Shaping a nanobody against a Bacteroidota sorting domain

The surface this nanobody covers is a stretch of exposed strand edges and loops, dotted with hydrophobic side chains. It belongs to a secretion system C-terminal sorting domain-containing protein from unclassified Bacteroidota. All structures and outcomes here are computed, and none has been checked by experiment.

The target sequence: MIVHPNPASSMLFVKLPGGLNALEIRITDIMGKHIQTISPQAAFSELSFPIQLENGLYFIEALNKTSILARQKIMIVK

The starting nanobody: QVQLQESGGGLVQAGGSLRLSCKASGIILSLYNTTWYRQAPGKERELVALIQENGQRATVDSVKGRFTISRDNVQNTVYLEMNNLKPEDTAVYYCNALDLSTKTEYWGQGTQVTVSS

Structure prediction before any mutation:
């Protein structure tokens, strides 16, 4: 999984490798507190979405029904 | 002159349905990422649903399975189909169009959705 830009400000772009079928993209803070979840309506290779996050470090996670498929740390700098 | 015009809002009882429209003039929506936002009184504006220029669509989890975003390229219109509405969905809904390459952004003026219990 590739998440860019990093640092990010207003948008995130999430690219998944082929064969990785994520049902959700989840954002947490570094302590694991849930911030936001985005639910694609179909399988995707790349998804972009706006964010409204305070400055700091976050985890971006791709999920299926049972597991975290991928995780990447990002920096938010407005 | 670019305009985004939202319509289809109103008063509906819980469990009801509404279809919001965002009709564009002066731009071609299939060249933009189109996003529905909402803002309830005393709350920050929040993302609801999006459709990318390539047609990829997503919602936030709070509306998953209830809301569907779509685009009609002939009508140059993006829709938000809202089913099983809840009082928590009460807000002003805004349409936003964003060109990712130029960072050009347009906003509609919003349409009120009120869900009574």

Numbering runs sequentially along each chain, without an antibody scheme. Mutations always belong to the binder, and each candidate is built on and compared with the working design, the best so far.

L31S changes a CDR1 leucine that has no lasting contact with the target. Does it help, hurt or make no difference? It is predicted to help, and joins the working design. The serine makes no lasting contact either, so the interface does not explain the gain.

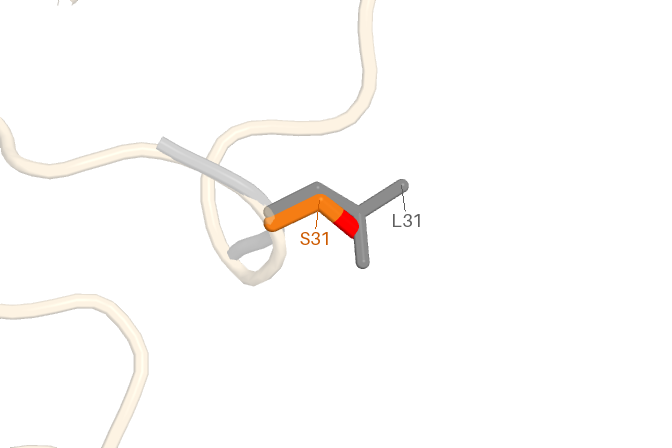
L31S, with no target residue near enough to draw; close-ups show old side chains in gray, new ones in orange and target residues in blue. Here and below, any dashes link polar atoms that lie close in one sampled model; the text goes by what most predictions agree on, which may be fewer bonds.

R57P/L98F replaces a CDR2 arginine that lies against target Q41 and pairs with its backbone, and a CDR3 leucine touching target M11. What is the net effect on binding? A large predicted loss, with no reliable placement on the target. Proline has no backbone NH and may disrupt the pairing, though F98 could also contribute.

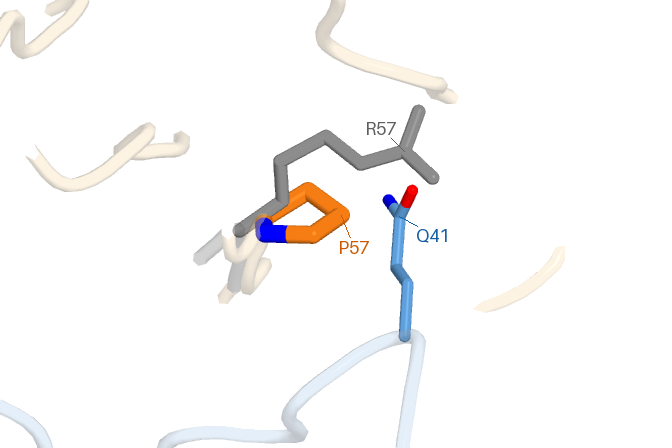
R57P beside target Q41.

Q52L/R57L again changes the partner of target Q41, along with a CDR2 glutamine that touches target L47 and hydrogen-bonds to target S48. What should we expect of binding strength? It probably weakens sharply, and no convincing complex emerges. Leucine at 52 cannot make the side-chain hydrogen bonds, a plausible cause that is not separated from R57L.

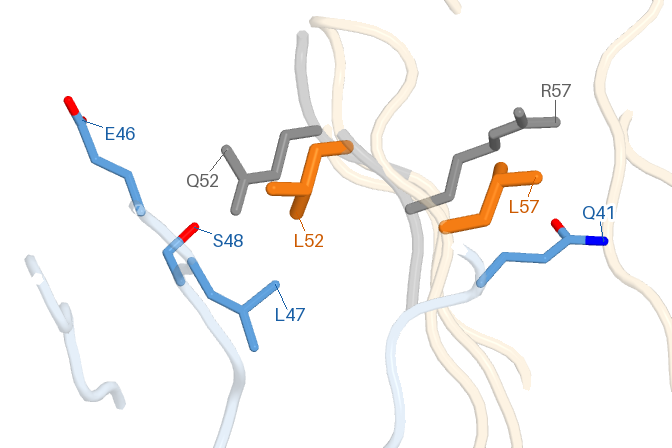
Q52L/R57L with target Q41, E46, L47 and S48.

N33S/T59V alters a CDR1 asparagine bonded to target S48 and a CDR2 threonine that pairs with the backbone of target S39 and touches target Q41. Is this a downgrade? Yes, a predicted downgrade. V59 keeps the threonine's contacts while the shorter S33 loses its hold, which points toward position 33.

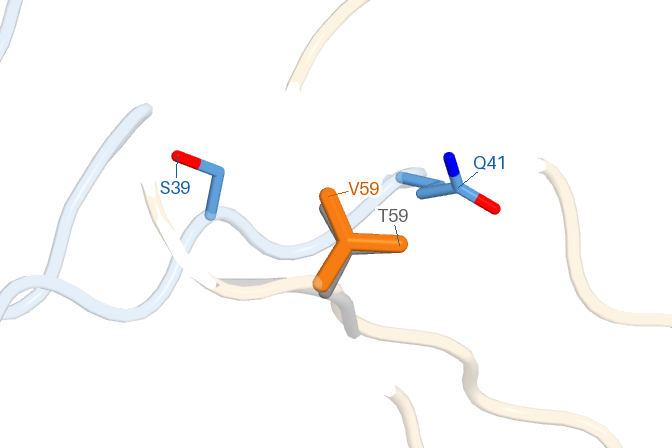
T59V with target S39 and Q41.

A58F/T59D changes that same threonine and the alanine beside it, which rests on target L47. Does it help, hurt or do neither? It is predicted to hurt badly, leaving the binding position uncertain. A bulky ring or a new charge might disturb the closely paired backbones.

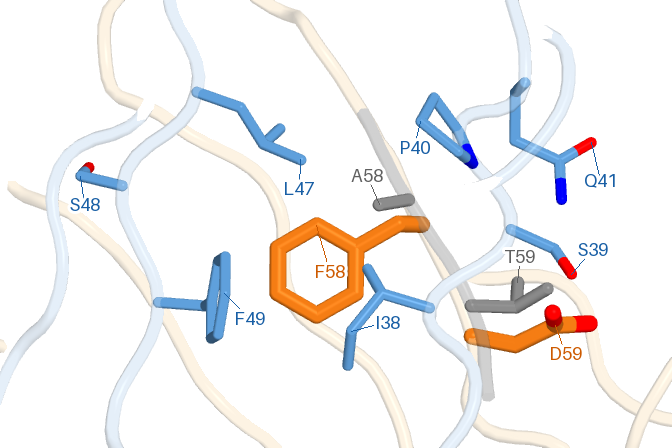
A58F/T59D near target S39, P40, Q41 and L47.

Q56L/R57W/L98P replaces the binder's contacts with target F44, Q41 and M11, respectively. What is the net effect? A predicted gain, and all three are carried forward. L56 still meets target F44, W57 preserves the contact and backbone pairing with target Q41, and P98 lets go of target M11. Binder A58 shifts from target L47 to P40. More hydrophobic cover from CDR2 may be responsible, but no single mutation can be credited.

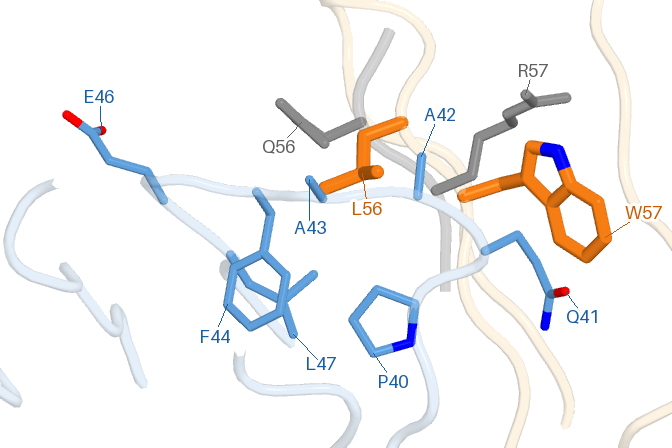
Q56L/R57W near target Q41, F44 and L47.

Q52V removes a glutamine that now hydrogen-bonds to the backbone of target E46 and S48 while touching target L47. What is that likely to do to binding? The prediction is much weaker binding, with no dependable docking. An exposed backbone edge offers polar groups that valine cannot satisfy, which likely explains the loss.

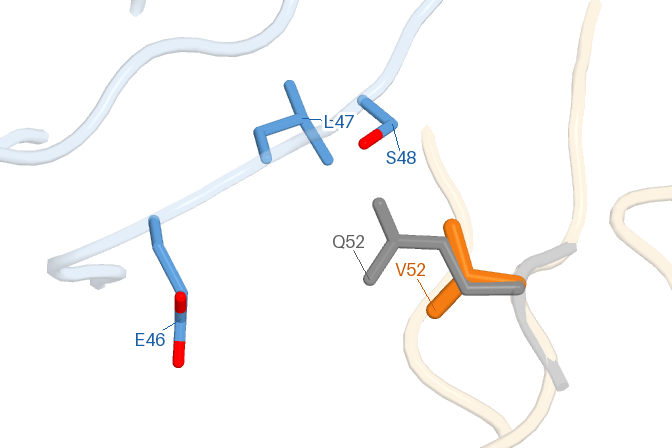
Q52V with target E46, L47 and S48.

N33I/Q52N/L100K changes that glutamine, the asparagine bonded to target S48, and a CDR3 leucine against target F13. Should it count as a downgrade? Yes, a steep one in the model. I33 leans on target S48, K100 hydrogen-bonds to it, and N52 only grazes target L47 and S48. New contacts appear with target S39, P50 and Q52, but apparently do not make up for the original hydrogen bonds.

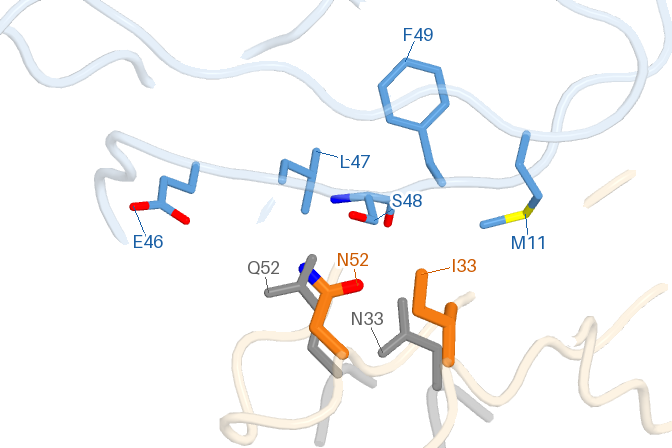
N33I/Q52N near target M11, L47, S48 and F49.

N33I alone replaces the asparagine bonded to target S48. Is it helpful, harmful or neutral? Very harmful, by prediction, and the binder finds no trustworthy position. With its present neighbors, position 33 seems to depend on that hydrogen bond.

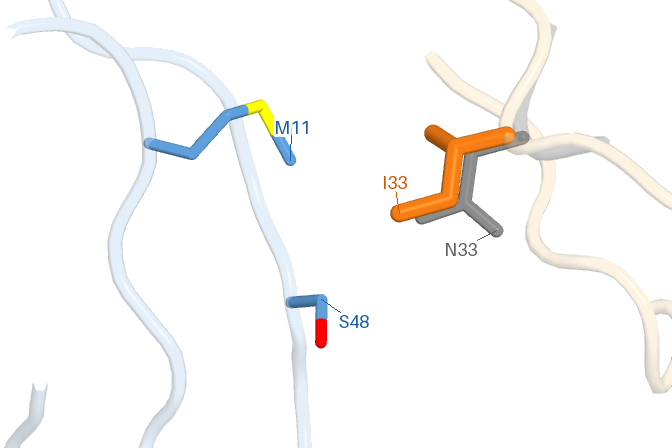
N33I with target M11 and S48.

A58N changes the alanine now resting against target P40. What is the net result for binding? A large computed loss, again without a credible complex. Together with the candidate containing A58F, this suggests little room for a larger side chain here.

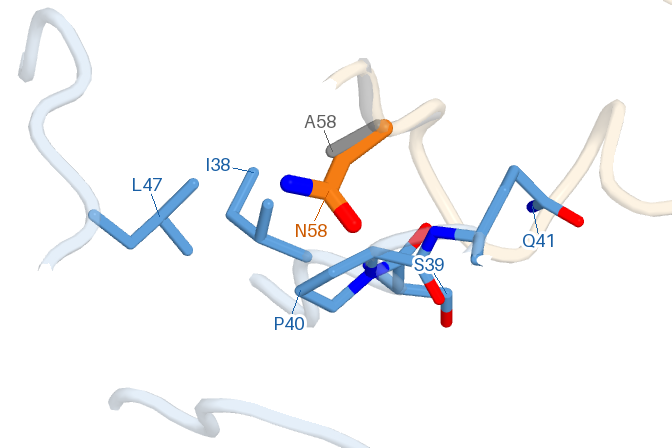
A58N, overlaid on the earlier design's pose, near target I38, P40, Q41 and L47.

L50W/Q52N changes a CDR2 leucine touching target F49, and the glutamine that reaches target E46, L47 and S48. What would you expect this to do to binding? It probably strengthens it, and the pair enters the working design. W50 spreads across target I38, L47, F49 and P50, while N52 bonds to the backbone of target S48. Binder N33 moves its bond to that backbone and touches target M11, and binder L47 gains a backbone hydrogen bond to target Q52. Binder Y37 and L56 release target P50 and F44. The broad ring plausibly fills a hydrophobic patch while the shorter amide retains a polar anchor.

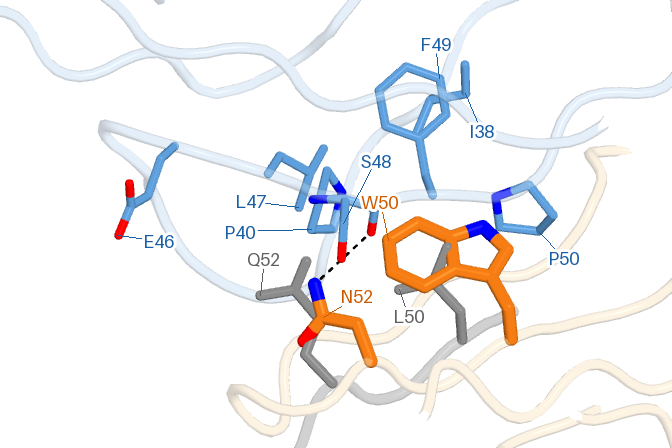
L50W/Q52N with target I38, L47, S48, F49 and P50.

N33V/W57I replaces the asparagine at target M11 and S48 and the tryptophan along target Q41. Is this a step down? No, essentially a lateral move in the model, and it is not kept. V33 touches target M11, S48 and P50, I57 preserves the contacts with target Q41, and binder E105 bonds to target S10. Nonpolar contact now seems able to replace the hydrogen bond at 33.

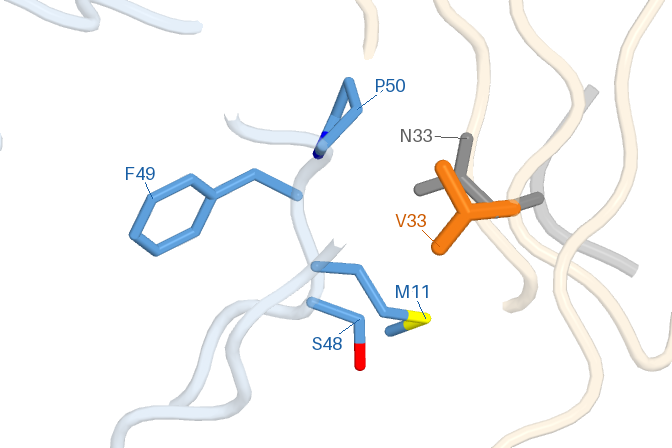
N33V with target M11, S48, F49 and P50.

W57G removes the side chain lying along target Q41, where the backbones also pair. Does it help, hurt or leave things unchanged? It hurts greatly in the prediction. The pairing survives, but the side-chain contact goes, binder N52 and E53 lose their bonds to target S48, and binder W50 leaves target L47. Glycine's flexibility and missing bulk probably loosen CDR2.

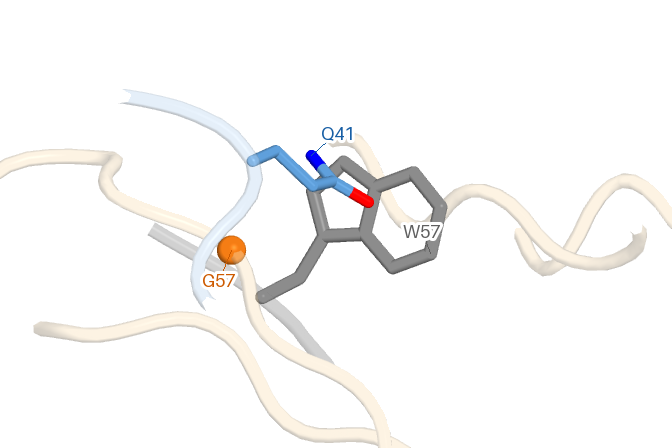
W57G beside target Q41.

N52A/G55S/L56F alters the asparagine bonded to target S48, a glycine whose backbone bonds to target Q41, and a leucine now touching target P40, A42 and L47. Where does binding end up? At a large predicted loss. F56 additionally reaches target A43 and F44, but A52 only brushes target S48, S55 makes no lasting contact, and binder E53 loses its bond to target S48. The extra hydrophobic contact apparently cannot repay the lost hydrogen bonds.

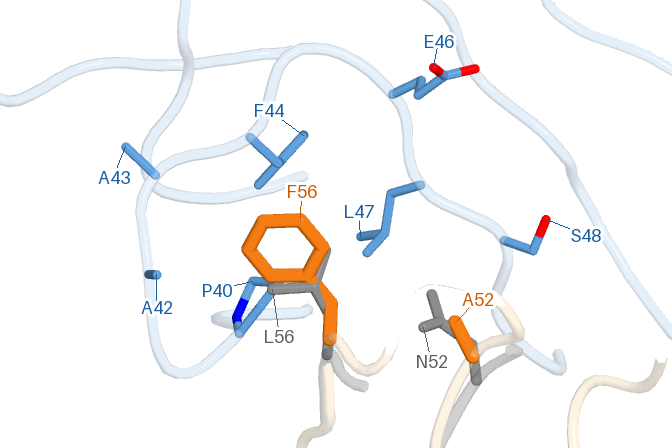
N52A/L56F near target P40, F44, L47 and S48.

N33I/P98I replaces the asparagine at target M11 and S48 and a proline that by now also touches target M11. How should binding respond? It is expected to strengthen greatly, and both mutations are kept. I33 contacts target M11, S48, F49 and P50, and I98 contacts target S10 and M11. Binder K103 gains target P5 and M11 as binder L100 leaves M11, and the gain comes despite binder E44 nearing the like-charged target E54. N33I fared badly earlier, so its value likely depends on its company: W50 and N52, I98, or both.

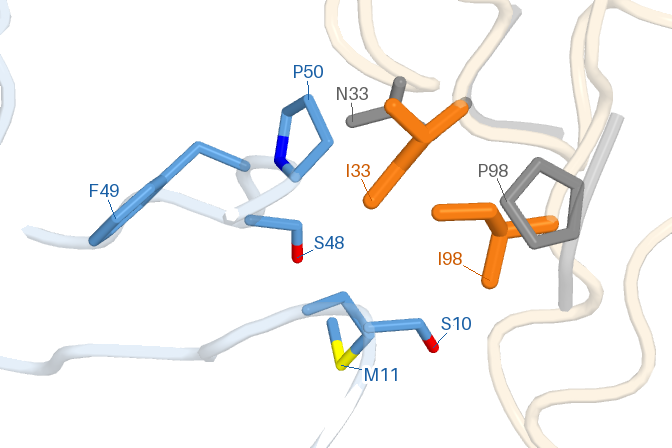
N33I/P98I with target S10, M11, S48, F49 and P50.

W50L restores leucine in place of the ring spanning target I38, P40, L47, F49 and P50. Is that a downgrade? Yes, a severe predicted one, with no reliable bound arrangement. Leucine served in earlier designs, but the remodeled interface seems to rely on tryptophan's breadth.

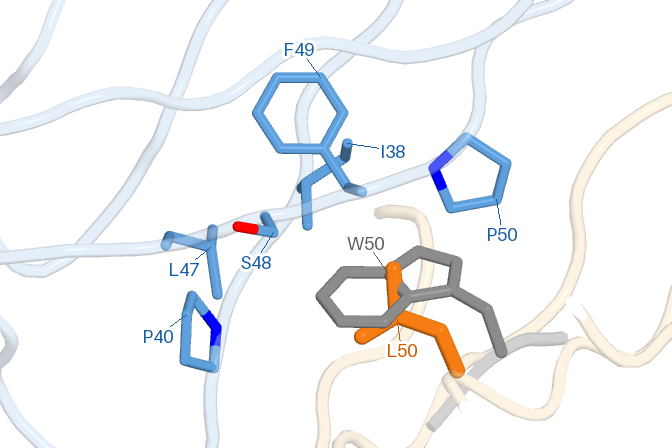
W50L with target I38, P40, L47, F49 and P50.

W57F changes the ring lying against target Q41. Does it help, hurt or neither? It is predicted to be neutral, and W57 stays. Phenylalanine retains the side-chain contact and backbone bonds, suggesting that tryptophan's particular ring is unnecessary.

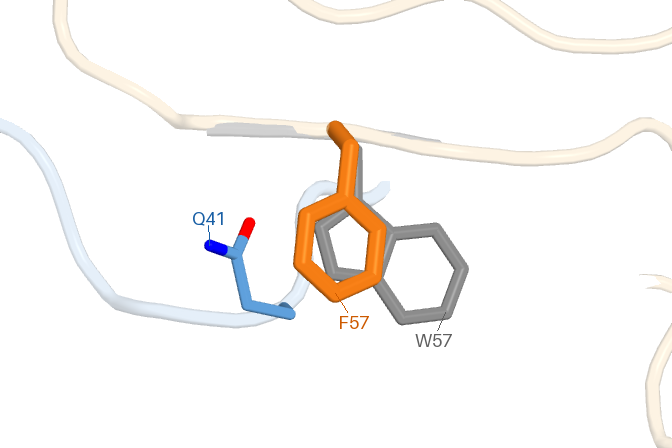
W57F beside target Q41.

L56I/I98L swaps isomers at a residue touching target L47 and another touching target S10 and M11. What is the net effect on binding? Essentially none is predicted, so the working design stands. I56 adds target P40, L98 keeps the same partners, and binder G55 loses its bond to target Q41. Similar hydrophobic shapes appear to serve about equally well.

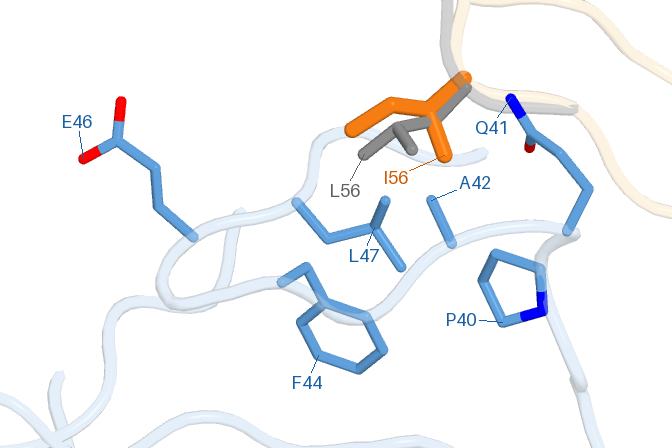
L56I near target P40, Q41 and L47.

The best design overall carries L31S/N33I/L50W/Q52N/Q56L/R57W/L98I. Its interface is confidently modeled, and it is predicted to bind far better than the start.

Its sequence: QVQLQESGGGLVQAGGSLRLSCKASGIILSSYITTWYRQAPGKERELVAWINENGLWATVDSVKGRFTISRDNVQNTVYLEMNNLKPEDTAVYYCNAIDLSTKTEYWGQGTQVTVSS

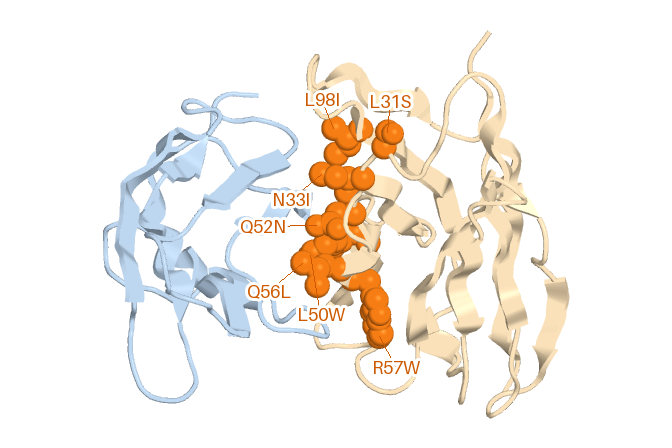
The final complex, with the target pale blue, the binder pale orange and side chains that differ from the start as orange spheres.

What, then, does this target want from a binder? The predictions favor a broad hydrophobic center held by hydrogen bonds along the backbone edges. Tryptophan at binder position 50 covers the patch around target I38, L47 and F49. Position 52 needs an amide that can bond to target S48, with asparagine serving alongside W50. Once those are present, isoleucine at 33 together with isoleucine or leucine at 98 extends the cover to target M11. Position 57 needs a backbone able to pair with target Q41 and a substantial side chain, whether tryptophan, phenylalanine or isoleucine, while leucine or isoleucine suits 56.

The predictions argue against nonpolar residues at 52, glycine and probably proline at 57, enlarging A58, and shrinking W50 once the interface is built around it. They also discourage giving up the hydrogen bond at 33 before the neighboring positions can support a hydrophobic replacement.